The target is a DUF6883 domain-containing protein from Cytophagales.

Target sequence: MHLPNFSNAYIDLKKLSEYCLNDDHPIGKYKARLFKSALNISKEHATILKNEILRKLPTSEAALGGKDHFGIRYSVNIKIVIFEKEAKVCTAWIIKEGESFPRLTSCYIKK

Starting minibinder sequence: MSVRELYDQHRRKFRRIVRNRHSPSAGIDFFKLQTQLESLQEAAEEQGEPERLKRMIAILLIMTMIMLVNQ

Backbone model:
């Protein structure tokens, strides 16, 4: 299956620049270090990562993660190539109660 | 269900996944838990939960993230 309504998928750029790619964030720094080592990207590359994720959604297999208190969750594993480096990026999405489009909740480099 | 009750539920889930950390599903289980904890952290901020509870959520999220990246 594909991510439901992937053409309207939403990525808050700050989720990438201020958290997932931010080596100074007290929690996100563990993800940021993997992104730096695997793809040589950091917070200034947030737009590049966002665009690659969105571009790959139409051709990427999605897995239903189930419904919880906040909404219906999905995961999409995406092969991403940036700066001639390749990595598997696990992306997590939620369609919140009352909404119809997926929001990126998190992503990380899968070793 | 309250933020504190969800925290307690997620803490129990964390312990269960750690016990099975050598299973093939451990990585995906930690990733799923991490996304739930991120949603819970956002809810705790929005609802103005006590700082102690917000710190407890942050610590559990850090522990989950460390386990995930070591899978």
């Amino acid at each position: 299956m594909h991510l439901p309504n992937f053409s309207n998928a939403y990525i808050d750029l700050k989720k990438l620049s201020e958290y997932c790619l931010n080596d100074d964030h007290p929690i996100g720094k563990y993800k940021a270090r993997l992104f730096k080592s695997a793809l040589n990207i950091s917070k200034e590359h947030a737009t590049i990562l966002k665009n690659e994720i969105l571009r790959k959604l139409p051709t990427s297999e999605a897995a239903l993660g189930g419904k919880d208190h906040f909404g219906i969750r999905y995961s999409v594993n995406i092969k991403i190539v940036i700066f001639e480096k390749e990595a598997k990026v696990c992306t997590a999405w939620i369609i919140k109660e009352g909404e119809s489009f997926p929001r990126l909740t998190s992503c990380y480099i899968k070793k | 269900m309250s933020v504190r009750e969800l925290y307690d539920q997620h803490r129990r889930k964390f312990r269960r996944i750690v016990r099975n950390r050598h299973s093939p599903s451990a990585g995906i289980d930690f990733f799923k838990l991490q996304t739930q904890l991120e949603s819970l952290q956002e809810a705790a901020e929005e609802q103005g939960e006590p700082e102690r509870l917000k710190r407890m959520i942050a610590i559990l999220l850090i522990m989950t993230m460390i386990m995930l990246v070591n899978q």

All structures and outcomes described here are computed predictions, not laboratory measurements.

## Candidate 1: positions 31 and 34

The starting binder is our first reference, the best design so far. Its phenylalanine 31, which rests on target Cys90, Thr91, Ala92 and Tyr108, changes to valine. Its glutamine 34, which hydrogen-bonds to target Lys31 and Ser106, changes to phenylalanine.

Should the binder carry both mutations, its predicted affinity falls, so neither is kept. Val31 reaches only target Tyr108, Phe34 meets target Lys31 without hydrogen bonding, and the binder's third helix loses some packing. Either mutation could be responsible.

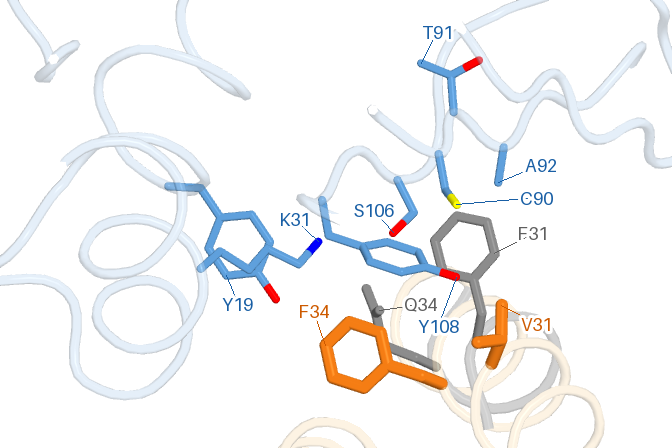
Phenylalanine 31 to valine and glutamine 34 to phenylalanine, with old side chains gray, new ones orange, and target residues including Lys31 and Tyr108 blue. Only one of the repeated predictions is pictured each time, with dashes for its possible hydrogen bonds; some don't hold up in repeat predictions, and the text doesn't count them.

## Candidate 2: position 1

Binder methionine 1, which grazes target His69, changes to glutamine. The call is that predicted binding is flat, and the reference stands. Gln1 settles against that histidine, but a contact at the chain's tip probably adds little.

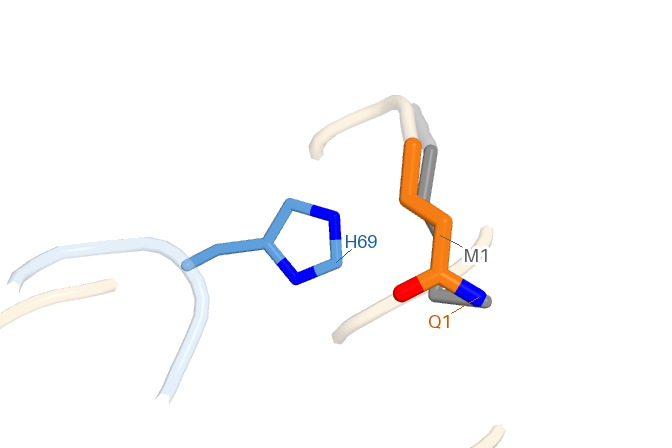
Methionine 1 to glutamine, beside target His69.

## Candidate 3: positions 62 and 66

In the binder's third helix, isoleucine 62 changes to methionine and isoleucine 66 to lysine. They lie against target Ile27 and Tyr30, respectively.

The modelled interaction gains strength, making this the new reference. Both positions keep their partners, so the contacts do not explain the gain. Flexible methionine may fit target Ile27 better, but this pair cannot separate the two effects.

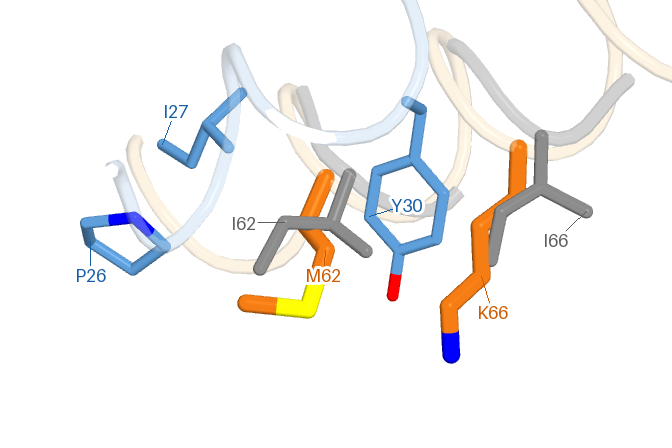
Isoleucine 62 to methionine and isoleucine 66 to lysine, with target Pro26, Ile27 and Tyr30.

## Candidate 4: positions 31 and 69

Binder phenylalanine 31, on the target strands around Ala92 and Tyr108, changes to lysine. Valine 69, against target Tyr30 and Leu34, changes to aspartate.

These substitutions sharply reduce predicted affinity and are dropped. No reliable bound structure emerges, so the new contacts are unknown. Both put charges on largely nonpolar surfaces, where shedding water is probably costly.

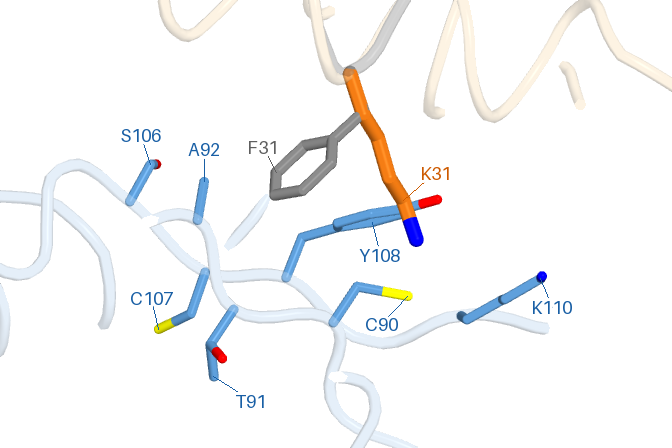
Phenylalanine 31 to lysine, laid onto the earlier design's pose near target Cys90, Ala92 and Tyr108.

## Candidate 5: position 34

Binder glutamine 34, hydrogen-bonded to target Lys31 and Ser106, changes to glutamate. This is expected to make a far tighter binder, and it becomes the reference.

Glu34 keeps the bond to target Ser106 and forms a salt bridge with target Lys31, while binder Met65 gains contact with target Tyr19. Glutamate has nearly the shape of glutamine, so it likely adds charge attraction without disturbing the fit.

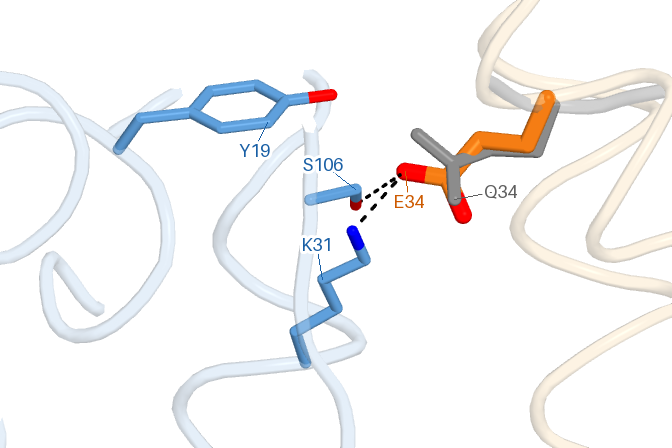
Glutamine 34 to glutamate, with target Tyr19, Lys31 and Ser106.

## Candidate 6: position 32

Binder lysine 32, which has no lasting contact with the target, changes to tyrosine. Should the binder carry this mutation, its computed affinity rises, and the reference takes it on.

Tyr32 lies along target Gly65, Arg73, Tyr74 and Ser75, hydrogen-bonding to that serine's backbone and side chain. Nearby, binder Thr35 bonds to target Arg73, and binder Gln36 meets target Asp68 and Arg73. A ring tipped with a hydroxyl seems to suit these strands by offering both packing and hydrogen bonds.

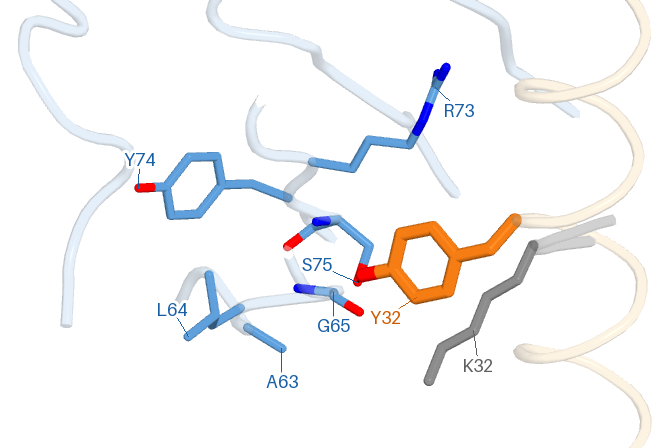
Lysine 32 to tyrosine, with target Gly65, Arg73, Tyr74 and Ser75.

## Candidate 7: positions 31 and 40

Binder phenylalanine 31, now covering target Cys90 through Ala92 and Ser106 through Tyr108, changes to tyrosine. Leucine 40, which brushes target Phe70, changes to lysine.

Here predicted binding is far down, and the reference stays. The complex is too uncertain to read contacts from. A buried hydroxyl at 31 may lack room or a partner, though the new charge at 40 could also be at fault.

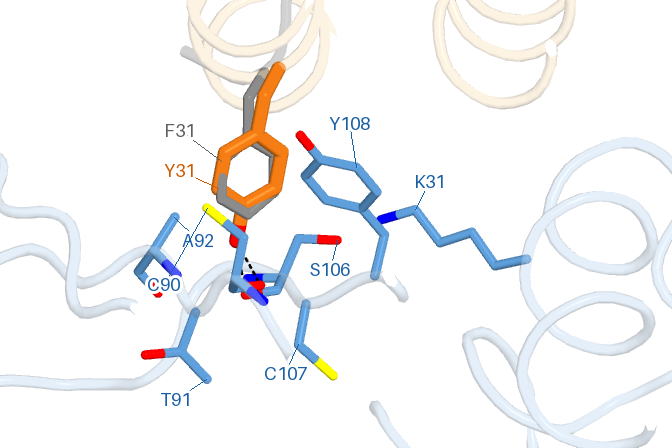
Phenylalanine 31 to tyrosine, with target Cys90, Ala92, Ser106 and Tyr108.

## Candidate 8: position 35

Binder threonine 35, which hydrogen-bonds to target Arg73 and leans on target Thr105, changes to serine. The modelled interaction keeps about the strength of the reference, which is retained. Ser35 hydrogen-bonds to both partners, perhaps making up for the lost methyl group.

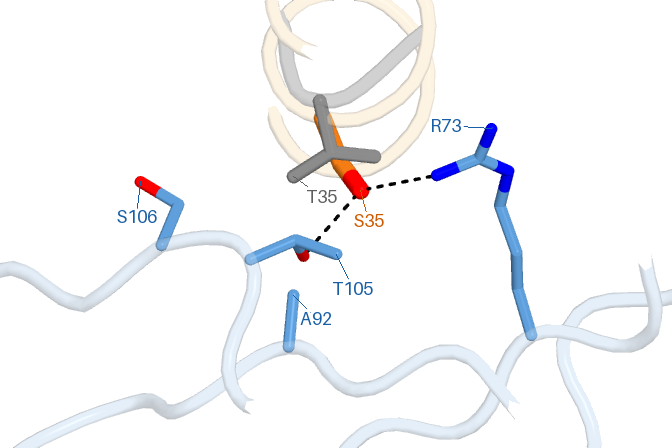
Threonine 35 to serine, with target Arg73 and Thr105.

## Candidate 9: position 68

Binder leucine 68, resting on target Tyr108, changes to lysine. The substitution greatly reduces predicted affinity and is discarded.

Lys68 still reaches the tyrosine but brings its positive charge close to target Lys31. Binder Met62 and Val69 also lose hold of target Ile27 and Leu34, respectively, suggesting that repulsion unsettles the third helix.

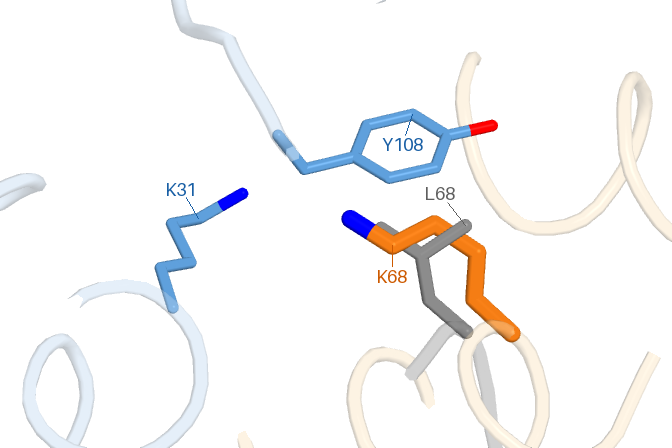
Leucine 68 to lysine, with target Lys31 and Tyr108.

## Candidate 10: position 38

Binder glutamate 38 changes to leucine. The glutamate forms a salt bridge with target Lys15 and both touches and hydrogen-bonds to target Tyr19.

The prediction is a tighter binder, which becomes the reference. Leu38 keeps only the packing against that tyrosine, and binder Thr35 adds a backbone hydrogen bond to target Arg73. The glutamate's polar bonds may not have repaid the cost of partly burying its charge.

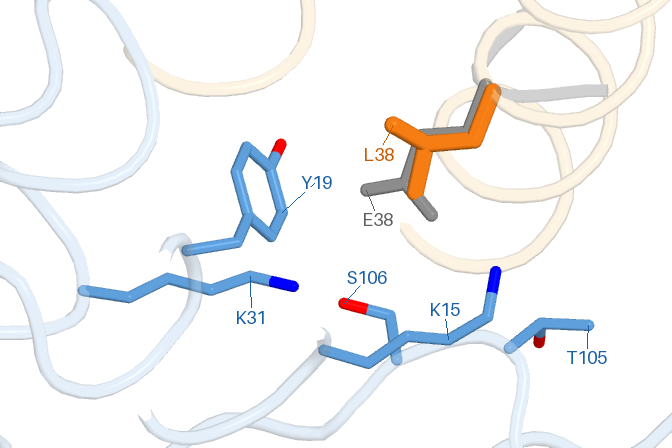
Glutamate 38 to leucine, with target Lys15 and Tyr19.

## Candidate 11: position 66

Binder lysine 66, lying against target Tyr30, returns to isoleucine. With this mutation, predicted affinity holds steady, so the reference keeps Lys66. Ile66 touches the same ring, which apparently accepts either side chain's carbon atoms. This hints that Met62 supplies the gain in candidate 3.

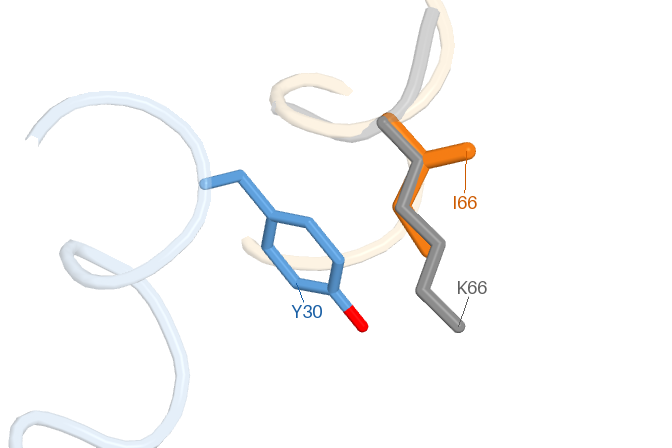
Lysine 66 to isoleucine, beside target Tyr30.

## Candidate 12: positions 1 and 38

Binder methionine 1, just within reach of target His69, changes to serine, and leucine 38, against target Tyr19, changes to methionine.

The call for this pair is that computed binding is down, so both are dropped. Ser1 has no stable contact, while Met38 still meets the tyrosine. Branched leucine may fit there better than flexible methionine, although neither mutation is isolated.

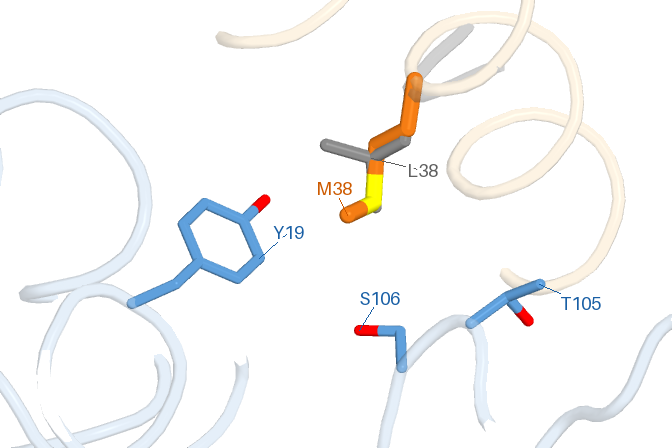
Leucine 38 to methionine, with target Tyr19, Thr105 and Ser106.

## Candidate 13: positions 40 and 42

Binder leucine 40, at the edge of target Phe70, changes to phenylalanine. Glutamate 42, salt-bridged to target Lys15, changes to tryptophan.

The predicted interaction roughly matches that of the reference, which stays. Phe40 rests on target Phe70, and Trp42 on target Lys15 and Thr105. Binder Thr35 and Leu38 also gain packing, but the salt bridge goes, along with hydrogen bonds from binder Glu34 and Gln36 and the contact made by binder Ala43. Gains and losses plausibly cancel.

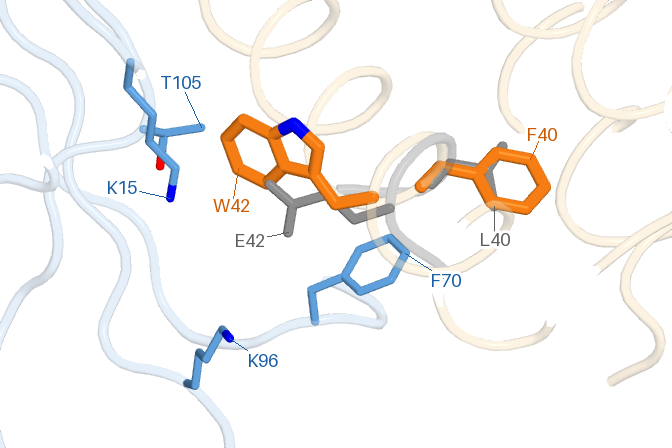
Leucine 40 to phenylalanine and glutamate 42 to tryptophan, with target Lys15, Phe70 and Thr105.

## Candidate 14: positions 36 and 38

Binder glutamine 36, which bonds to target Asp68 and touches target Arg73, changes to arginine. So does leucine 38, which sits on target Tyr19.

The substitutions strongly reduce modelled affinity and are set aside. Arg36 gains a salt bridge to target Asp68 and a bond to the backbone of target Gly65, yet sits close to target Arg73. Arg38 stays on the tyrosine but approaches target Lys15, and binder Tyr32 loses much of its grip. Repulsion at either site probably outweighs the new bonds.

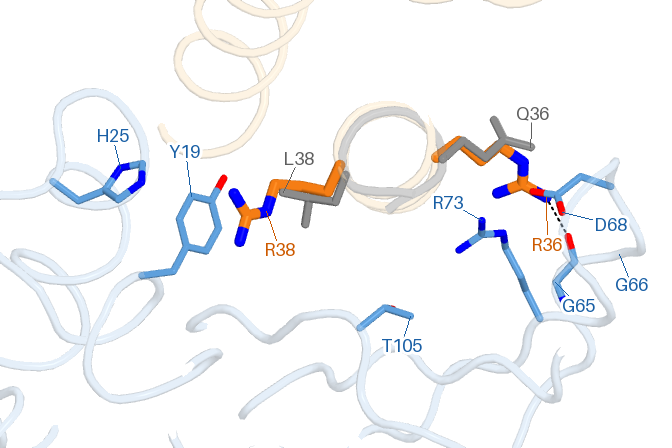
Glutamine 36 and leucine 38 to arginine, with target Tyr19, Gly65, Asp68 and Arg73.

## Candidate 15: positions 6 and 39

Binder leucine 6, against target His69 and Phe70, changes to glutamine. Serine 39, which touches target Phe70 and hydrogen-bonds to target Arg73, changes to aspartate.

The binder is expected to be neither tighter nor looser, leaving the reference unchanged. Asp39 forms a salt bridge with the arginine, but Gln6 loses target Phe70, and binder Glu34 and Thr35 give up hydrogen bonding to target Ser106 and the backbone link to target Arg73, respectively. These losses may offset the bridge.

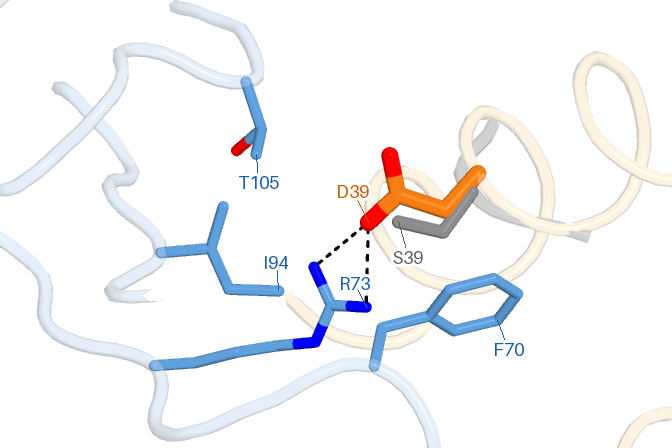
Serine 39 to aspartate, with target Phe70 and Arg73.

## Candidate 16: positions 31 and 43

Binder phenylalanine 31, spanning the target strands that carry Ala92 and Tyr108, changes to isoleucine. Alanine 43, against target Phe70, changes to methionine.

Should the binder carry both, its predicted affinity falls, and the reference stands. Met43 keeps alanine's partner, but Ile31 misses target Thr91 and Ser106. Binder Thr35 loses its backbone hydrogen bond and binder Glu42 its salt bridge. Thinner coverage of the strands is a plausible cause.

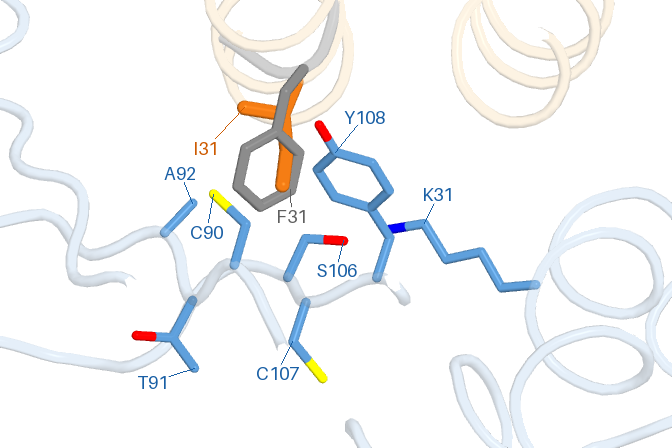
Phenylalanine 31 to isoleucine, with target Thr91, Ala92, Ser106 and Tyr108.

## Candidate 17: position 31

Binder phenylalanine 31, on those same strands, now changes to isoleucine alone. Computed binding is far down, and the mutation is dropped.

Ile31 again misses target Thr91 and Ser106, and binder Glu42 loses its salt bridge, although binder Gln36 gains packing against target Asp68. Isoleucine seemingly cannot replace the broad, flat ring. The milder loss in candidate 16 suggests that Met43 compensates somewhat there.

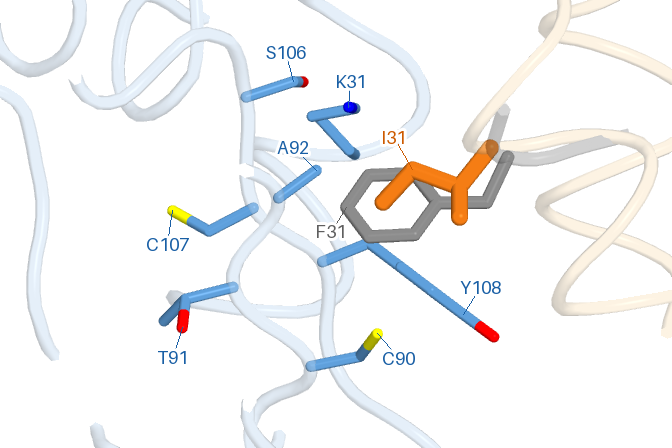
Phenylalanine 31 to isoleucine, with target Cys90, Thr91, Ser106 and Cys107.

## Candidate 18: positions 35 and 65

Binder threonine 35, bonded to target Arg73 and touching target Thr105, changes to serine. Methionine 65, against target Tyr19, Ile27, Tyr30 and Lys31, changes to valine.

The modelled interaction gains strength over the reference, and both mutations are kept. Ser35 hydrogen-bonds to both of threonine's partners, Val65 retains only target Ile27 and Lys31, and binder Leu40 settles onto target Phe70. Serine alone is neutral on the earlier reference in candidate 8, which points to valine or the combination. A smaller side chain may let the helices seat better.

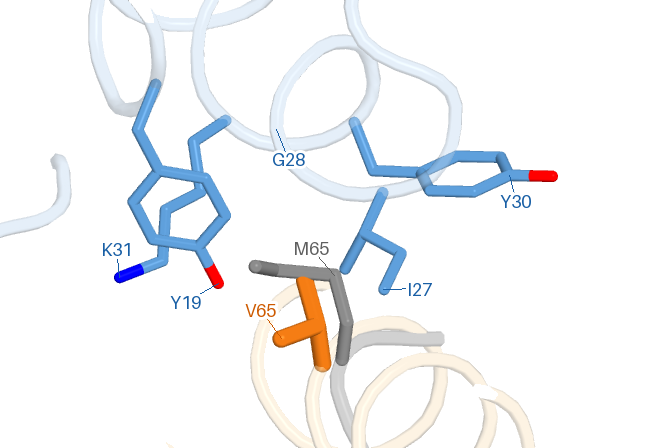
Methionine 65 to valine, with target Tyr19, Ile27, Tyr30 and Lys31.

## The best design and what the target wants

Candidate 18 ranks highest and is predicted to bind far better than the start. It differs by carrying Tyr32, Glu34, Ser35, Leu38, Met62, Val65 and Lys66.

Final sequence: MSVRELYDQHRRKFRRIVRNRHSPSAGIDFFYLESQLLSLQEAAEEQGEPERLKRMIAILLMMTVKMLVNQ

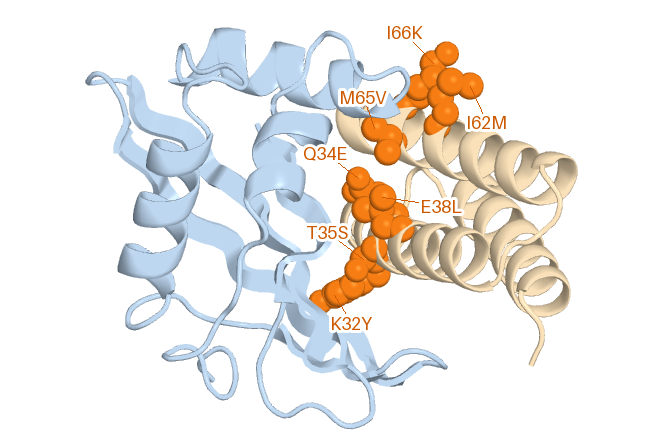
The final complex, with the target pale blue, the binder pale orange, and side chains that differ from the start as orange spheres.

On the binder's second helix, the predictions favor phenylalanine at 31 to cover the target strands around Ala92 and Tyr108, and tyrosine at 32 to pack and hydrogen-bond at target Ser75. They favor glutamate at 34, facing target Lys31, and leucine at 38, on target Tyr19. Either small hydroxyl side chain, serine or threonine, serves at 35.

On the third helix, they favor mostly nonpolar contacts: binder Met62 and Val65 on target Ile27, binder Leu68 on target Tyr108, and binder Val69 on target Tyr30 and Leu34. Binder positions 1 and 66 appear more tolerant.

The predictions disfavor replacing binder Phe31, since every candidate that does so ranks lower, though only isoleucine is tested alone. They also disfavor positive charge near target Lys31 and, on the evidence of a paired mutation, near target Lys15 or Arg73.